Researcher: The target is a eukaryotic peptidyl-prolyl cis-trans isomerase, an enzyme that interconverts the two forms of the peptide bond before proline. The binder is a nanobody, numbered sequentially rather than by an antibody scheme.

Target sequence: MFGPTATASHVLVKDRARAEALKAEIEADVAGGAPLRAKFARVAEQHSTCPSAKKGGELGAFKPGQMVKEFDAVVFSGEIGAVLGPVDTQFGSHLILVTDREEAKK

Starting nanobody: EVQLQASGGGLVQPGGSLRLSCAASGISFRINVMSWYRQAPGKQREVVATIFDDGSTNYQDSVEGRFTISRDMAKNTVYLQMNSLKPEDTAVYFCNAIILRDGFRQYWGQGTQVTVSS

Co-folded model of the target and the binder:
């Protein structure tokens, strides 16, 4: 109806090397048959330093501009259902999972 | 709803000083980062100064030594003391807040105009 929205989860860790290791772990387990959303959520609960870790990394729905620029750019252009990142911000390195995205109506 | 209210802009002569304030209201969680941005006509919005919840600060090179960011945690207010102002500091200044516990959201205040002119 109105402008675009996205729903995403993230894992925030101290540095990029840790984010890369976690991304590889998630991708390997998913390749072996693990459900992506469940695996991503468990990794967030176990490793993320953001308070959203308690909710499996869920950030809810948001519109462009509601997140920091680096994060926002990835969420609105990235592939749904893929582990995106690592993305570096002033808080550390993020892995991002876009679970839904609604485009603006023409 | 979180709202940021910026004030303190105005017209000042080169070499003068201004102090910007930005008060946050509707806060349910601690603000983790507060920043001032500016946007001059025809230019992209750029960060000028940032203060983190541990008190550390970061400044754009062109303002370091002239501008000071500070905050009052009890009032949820951030300040930008601008000294030795130059014509190139002319811009609309915006405050920004980031709250991790509010779903990693950022919030913007309305701009306040700073004009440095003879």
């Amino acid at each position: 109806m109105f402008g675009p929205t996205a729903t995403a989860s993230h894992v925030l860790v101290k540095d990029r090397a840790r984010a890369e290791a976690l991304k590889a772990e998630i991708e390997a387990d998913v390749a072996g048959g693990a459900p992506l959303r469940a695996k991503f959520a468990r990794v967030a609960e176990q490793h993320s330093t953001c308070p959203s870790a308690k909710k499996g990394g869920e950030l809810g729905a948001f519109k462009p501009g509601q997140m920091v620029k680096e994060f926002d750019a990835v969420v609105f252009s990235g592939e749904i259902g893929a582990v995106l990142g690592p993305v570096d911000t002033q808080f550390g390195s993020h892995l991002i999972l876009v679970t839904d995205r609604e485009e603006a109506k023409k | 709803e979180v709202q940021l209210q910026a004030s303190g802009g105005g017209l000042v002569q080169p070499g003068g000083s201004l102090r910007l304030s930005c008060a946050a209201s509707g806060i349910s969680f601690r603000i983790n980062v507060m920043s001032w941005y500016r946007q001059a006509p025809g230019k992209q919005r750029e960060v000028v100064a940032t203060i983190f919840d541990d008190g550390s600060t970061n400044y754009q090179d062109s303002v370091e030594g002239r501008f000071t960011i500070s905050r009052d945690m009890a009032k949820n207010t951030v300040y930008l003391q601008m000294n030795s102002l130059k014509p190139e500091d002319t811009a609309v200044y915006f405050c920004n807040a980031i709250i991790l516990r509010d779903g990693f959201r950022q919030y913007w205040g309305q701009g306040t105009q700073v004009t440095v002119s003879s």

Which site are we looking at?

Modeller: It includes the target's strand residues His10, Leu59, Ala61 and His94, helical Pro51, Lys54, Lys55 and Phe71, and loop residues Cys50, Gly65 to Val68, Gln90 and Phe91. The starting nanobody has no reliable pose. All structures and outcomes here are model predictions, untested by experiment.

Researcher: What does F104P do in the nanobody's CDR3?

Modeller: It is predicted to improve binding greatly. A defined pose appears, with Pro104 against the target's Met67, Val68, Phe71, Phe91 and His94, and its backbone hydrogen-bonded to that of Val68. Proline's compact ring probably fits this largely hydrophobic pocket while stiffening the loop. This design becomes the parent sequence, the best so far and the base for further edits.

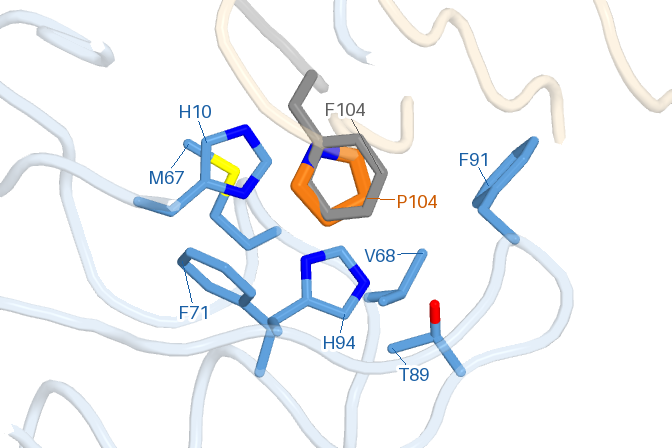
F104P among the target's Met67, Val68, Phe71, Phe91 and His94, with the old side chain gray, the new one orange and target residues blue. Here and below, any dashes link polar atoms that lie close in one sampled model; a bond that most other predictions lack is treated as absent in the text.

Researcher: And G103W, next door?

Modeller: It scores far below the parent sequence. Gly103 only grazes the target's His10, Cys50, Leu59 and Met67, and with tryptophan the nanobody has no dependable placement. There may be no room for so large a ring, so glycine stays.

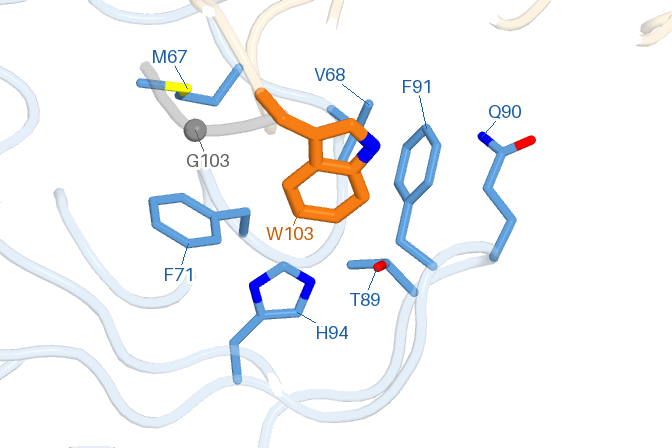
G103W laid onto the earlier design's pose, near the target's Met67, Phe91 and His94.

Researcher: How about L100M, G103I and R105K, all in CDR3?

Modeller: Together they are expected to reduce affinity sharply. In the parent sequence, Leu100 rests on the target's Leu12, Cys50 and Phe91, while Arg105 lies against Met67 and hydrogen-bonds to the Leu59 backbone. The variant has no clear pose. Lysine keeps the charge but not arginine's flat hydrogen-bonding group, though the loss of glycine could be enough by itself.

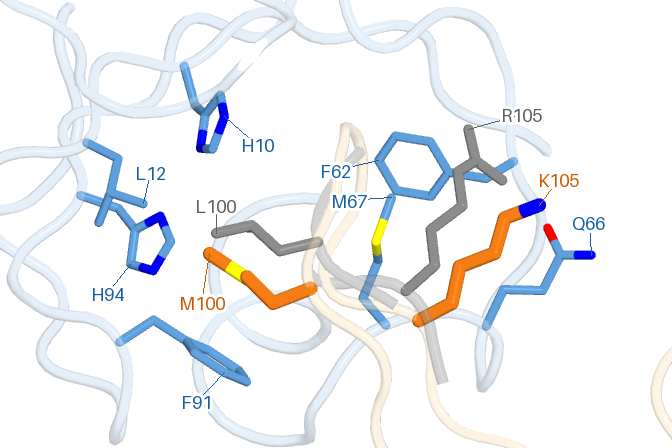
L100M and R105K with the target's Leu12, Met67 and Phe91.

Researcher: What about G103D, P104K and Q106D in the same loop?

Modeller: That design is much less likely to bind, by the model. Gln106 normally hydrogen-bonds to the target's backbone at Gly65, Gln66 and Met67, and leans on Met67 and Val68. With these edits no pose is established. Aspartate has less reach, and charges at 103 and 104 probably suit the hydrophobic pocket poorly, but the effects cannot be separated.

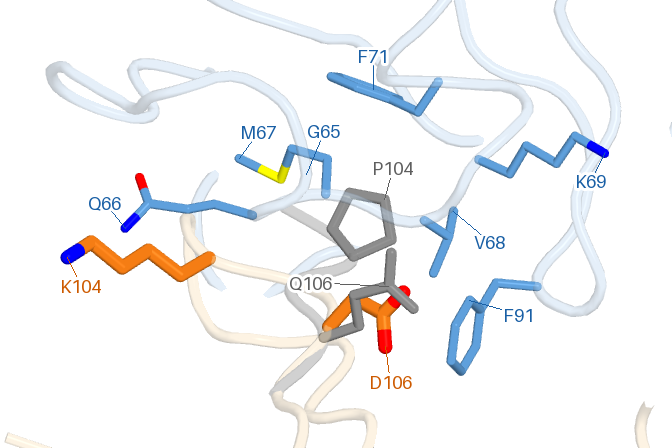
P104K and Q106D laid onto the earlier design's pose, beside the target's Gln66, Met67, Val68 and Phe71.

Researcher: Suppose we combine N32S in CDR1 with L100I and R105H in CDR3?

Modeller: The nanobody is predicted to bind far more weakly. Asn32 and Leu100 both touch the target's Phe91 beforehand, and afterwards the pose is uncertain, even with Gly103 and Pro104 intact. Histidine may be too short to replace arginine's bond to Leu59, or the other edits may disturb packing around Phe91.

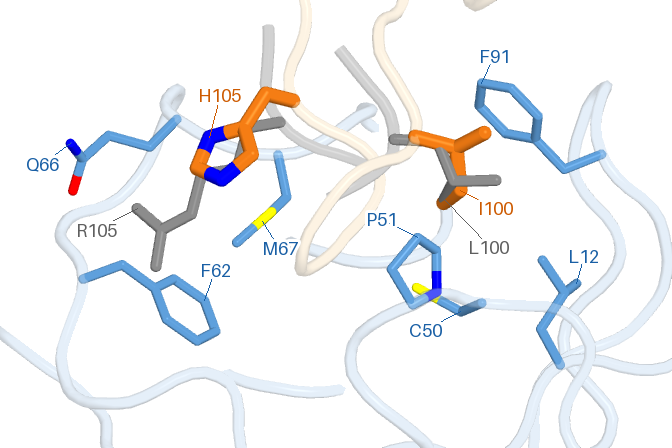
L100I and R105H near the target's Leu12, Cys50, Met67 and Phe91.

Researcher: What happens with T50H in CDR2, plus R101E and D102N in CDR3?

Modeller: They are expected to enhance affinity. Arg101 had a backbone hydrogen bond with the target's Ser52, whereas Glu101 sits against Pro51 and forms a salt bridge with Lys54. Asn102 hydrogen-bonds to Lys55 in place of aspartate's salt bridge. Arg105 gains a bond to the Ala61 backbone, and Leu100 leaves Cys50. Neither threonine nor histidine at the nanobody's position 50 makes lasting contact. Replacing a positive charge with a negative one near these lysines plausibly helps, though no edit is isolated. All three enter the parent sequence.

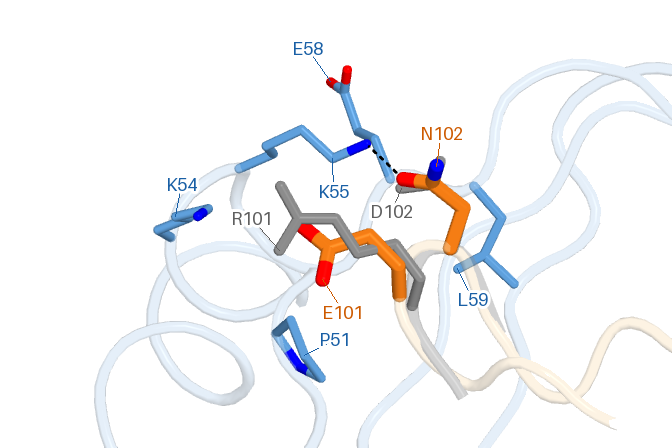
R101E and D102N beside the target's Pro51, Lys54 and Lys55.

Researcher: How does F52L in CDR2 fare with I98V and L100V in CDR3?

Modeller: The combination is predicted to impair binding. Position 52 still brushes the target's Gln90, 98 still meets Val68 and Phe91, and 100 still meets Phe91. Asn102 picks up Leu59, but Arg105 loses its bond to Ala61. Each new side chain is smaller, so looser packing is a possible cause. The parent sequence stands.

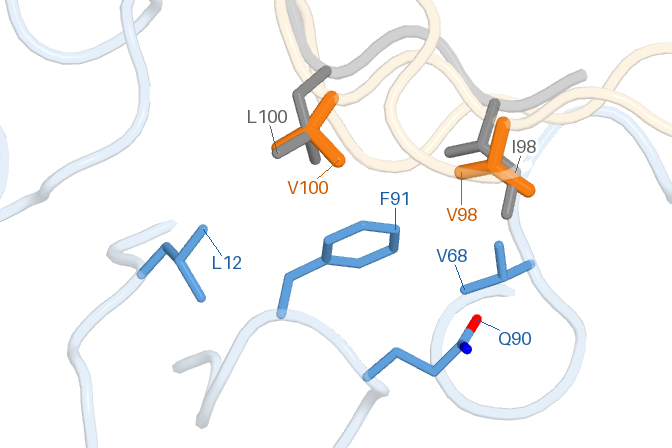
I98V and L100V with the target's Val68, Gln90 and Phe91.

Researcher: And G103M, P104Y and R105W, side by side in CDR3?

Modeller: That design scores well below the parent sequence. The model can no longer place the nanobody, so neither proline's pocket contacts nor arginine's bonds to the target's Leu59 and Ala61 have a clear replacement. So much added bulk probably crowds this stretch.

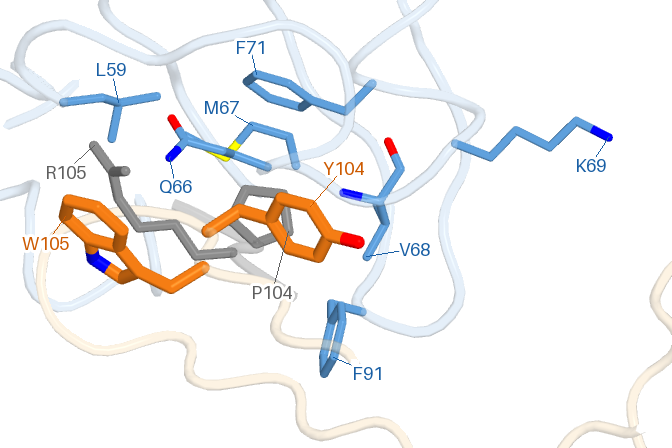
P104Y and R105W laid onto the earlier design's pose, near the target's Leu59, Met67, Val68 and Phe71.

Researcher: What does P104T do alone?

Modeller: It is expected to reduce affinity greatly. The nanobody adopts a different pose, where Thr104 touches and hydrogen-bonds to the target's Glu20 instead of filling the pocket by Met67 and Phe71. Threonine is similar in size to proline, which suggests that the ring's shape, nonpolar surface or backbone constraint matters.

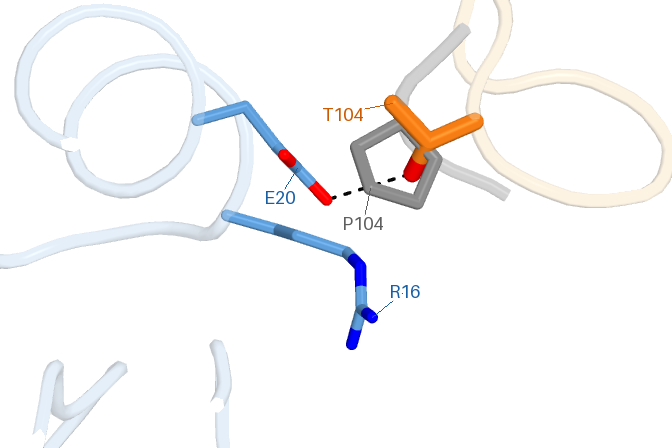
P104T near the target's Arg16 and Glu20, with the old binder laid onto the new pose.

Researcher: And G103A alone?

Modeller: By the model, it makes the nanobody far less likely to bind. One added methyl group, where glycine skims the target's His10, Cys50, Leu59 and Met67, leaves no convincing pose. Either space is very tight or the loop needs a backbone conformation that glycine adopts most easily. Both would also explain the tryptophan result.

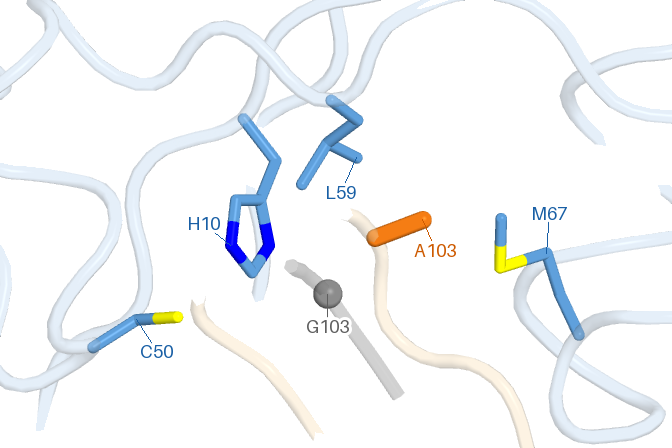
G103A among the target's His10, Cys50, Leu59 and Met67.

Researcher: What of N32I in CDR1 with E101F and P104H in CDR3?

Modeller: Much weaker binding is predicted. Asn32 only grazes the target's Phe91 by now, but phenylalanine cannot make Glu101's salt bridge to Lys54, and histidine puts a larger, polar ring in proline's place. The pose becomes indeterminate, and losing proline could account for that.

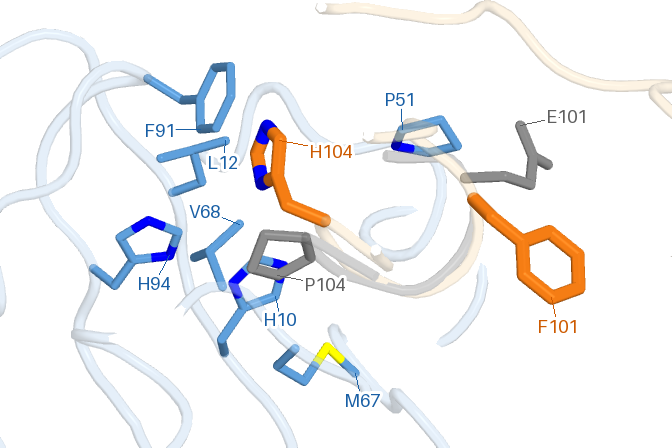
E101F and P104H with the target's Pro51, Met67, Val68 and His94.

Researcher: How about F52Y in CDR2 with L100E and P104F in CDR3?

Modeller: These edits are predicted to impair binding severely. Tyrosine adds a hydroxyl near the target's Gln90, glutamate replaces a hydrophobic partner of Phe91, and position 104 reverts to its starting residue. As at the start, no reliable pose emerges, so the reversion is a likely contributor.

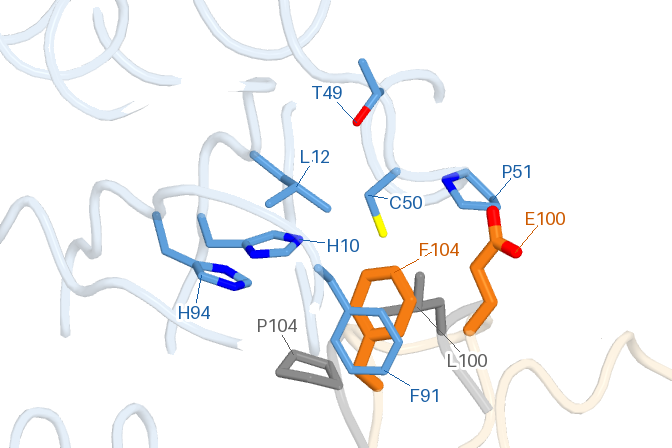
L100E and P104F near the target's Leu12, Cys50, Phe91 and His94.

Researcher: What if V33T in CDR1 joins I98L and G103D in CDR3?

Modeller: Affinity is expected to fall steeply. In the parent sequence Val33 and Ile98 both lie against the target's Phe91, with Ile98 also on Val68. The variant has no settled pose. Since even alanine is poorly tolerated at 103, this says little about the other two edits.

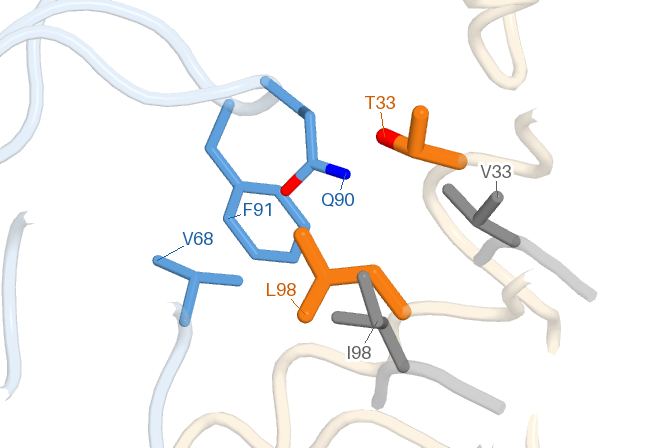
V33T and I98L beside the target's Val68, Gln90 and Phe91.

Researcher: And I98P, G103T and P104Y within CDR3?

Modeller: The design scores far below the parent sequence. It cannot be placed with confidence, so Ile98's packing on the target's Val68 and Phe91 has no evident successor. Proline at 98 could distort the loop's base, but replacing both Gly103 and Pro104 is probably sufficient.

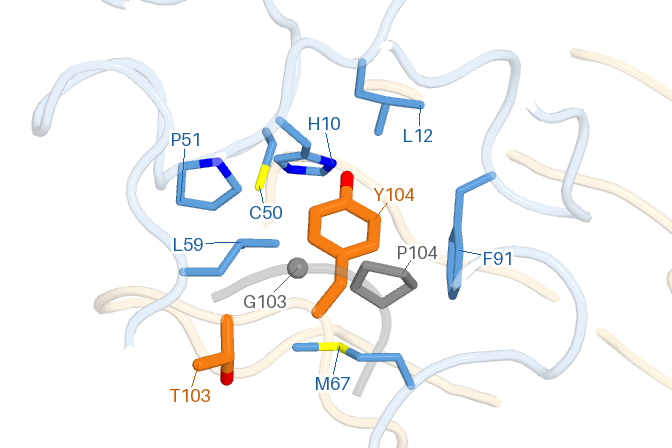
G103T and P104Y with the target's His10, Leu59, Met67 and Phe91.

Researcher: What do N102W, R105T and Q106Y do in that loop?

Modeller: The nanobody is predicted to bind much more weakly. Its pose changes: Trp102 and Thr105 make no persistent contact, while Tyr106 hydrogen-bonds to the target's Glu20 and rests on Ala24. The former bonds to Lys55 and to the backbone around Leu59 and Met67 are gone. Gly103 and Pro104 apparently need support from their neighbours.

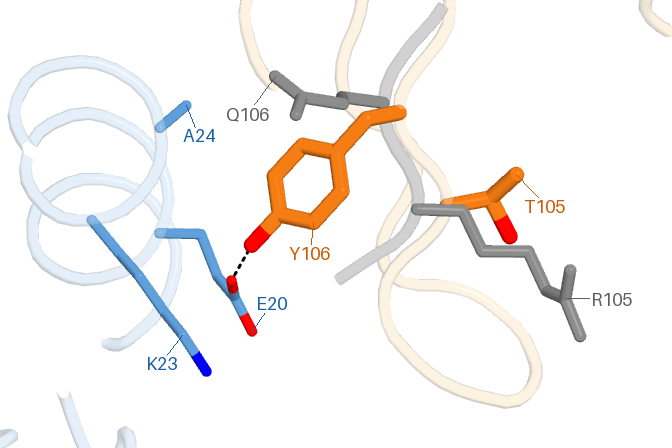
R105T and Q106Y near the target's Glu20, Lys23 and Ala24, with the old binder laid onto the new pose.

Researcher: What about V33M alone, in CDR1?

Modeller: It is predicted to improve binding. Valine touches only the target's Phe91, whereas methionine reaches Gln90 as well. The nanobody's Phe52 also settles onto Gln90, although Pro104 gives up its contact with Phe91. The longer, flexible side chain probably covers this target loop better. Met33 joins the parent sequence.

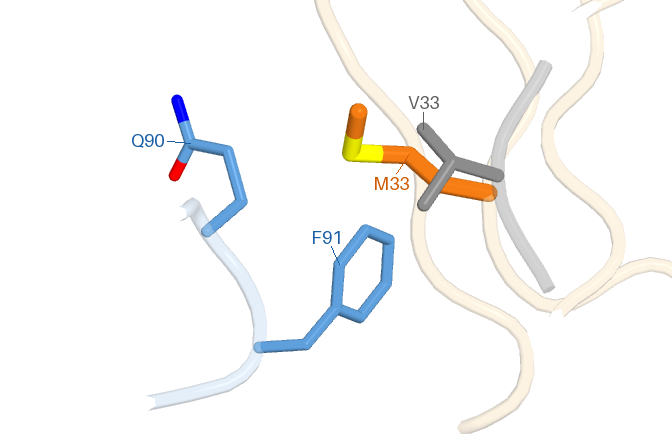
V33M beside the target's Gln90 and Phe91.

Researcher: And F52N in CDR2 with E101I and R105W in CDR3?

Modeller: That design is far less likely to bind, by the model. Asn52 lets go of the target's Gln90, and Ile101 merely brushes Cys50, Pro51 and Ser52, without the Lys54 salt bridge. Trp105 lies on Phe62, Gln66 and Met67 but lacks arginine's bonds to Leu59 and Ala61. Met33 loses Phe91 and Asn102 loses Lys55, while Asn32 gains Phe91 and Leu100 gains Leu12 and Cys50. The new packing seemingly cannot offset these losses, and the edits are dropped.

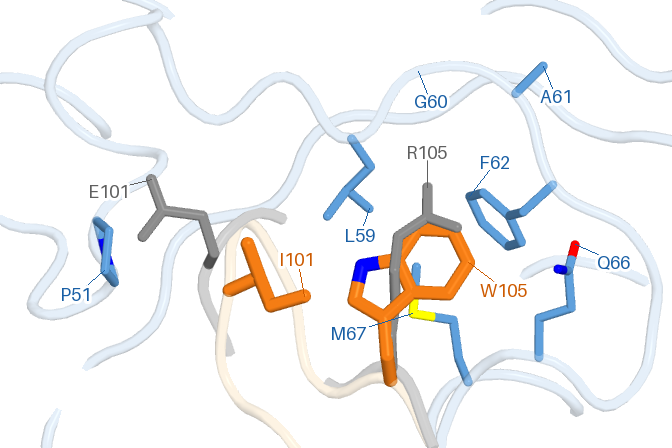
E101I and R105W with the target's Pro51, Leu59, Ala61, Phe62 and Met67.

Researcher: Which design is best overall?

Modeller: The one carrying V33M, T50H, R101E, D102N and F104P. It scores far above the start, and its modelled interface is well defined.

Its sequence is: EVQLQASGGGLVQPGGSLRLSCAASGISFRINMMSWYRQAPGKQREVVAHIFDDGSTNYQDSVEGRFTISRDMAKNTVYLQMNSLKPEDTAVYFCNAIILENGPRQYWGQGTQVTVSS

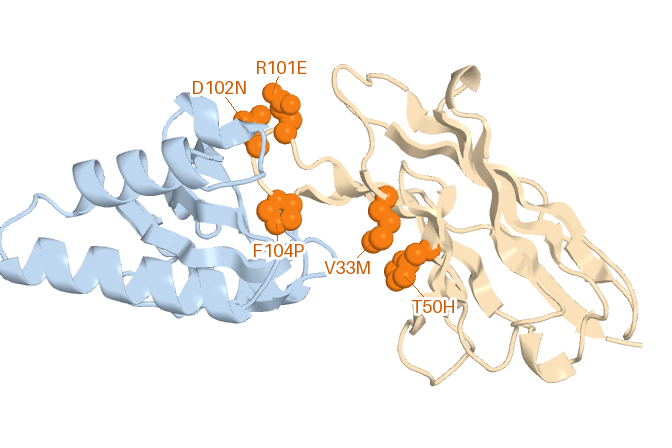
The whole final complex, with the target pale blue, the nanobody pale orange and side chains that differ from the start as orange spheres.

Researcher: So what does this target want from a binder?

Modeller: The predictions favor a CDR3 built around Gly103 and Pro104, with no side chain at 103 and proline's ring in the pocket of the target's Met67, Val68, Phe71 and His94. Single edits support both choices.

Beside them, the model favors long hydrogen-bonding side chains: Arg105 for the target's backbone at Leu59 and Ala61, and Gln106 for Gly65 to Met67. Acidic Glu101 and polar Asn102 suit the target's Lys54 and Lys55. Hydrophobic Met33, Phe52, Ile98 and Leu100 cover the patch formed by Val68, Gln90 and Phe91. Among these supporting positions, only Met33 has its benefit isolated, so the rest are less certain.

The predictions argue against any side chain at 103, replacing proline at 104, shrinking the hydrophobic residues together, or trading the loop's hydrogen bonds and salt bridge for bulk.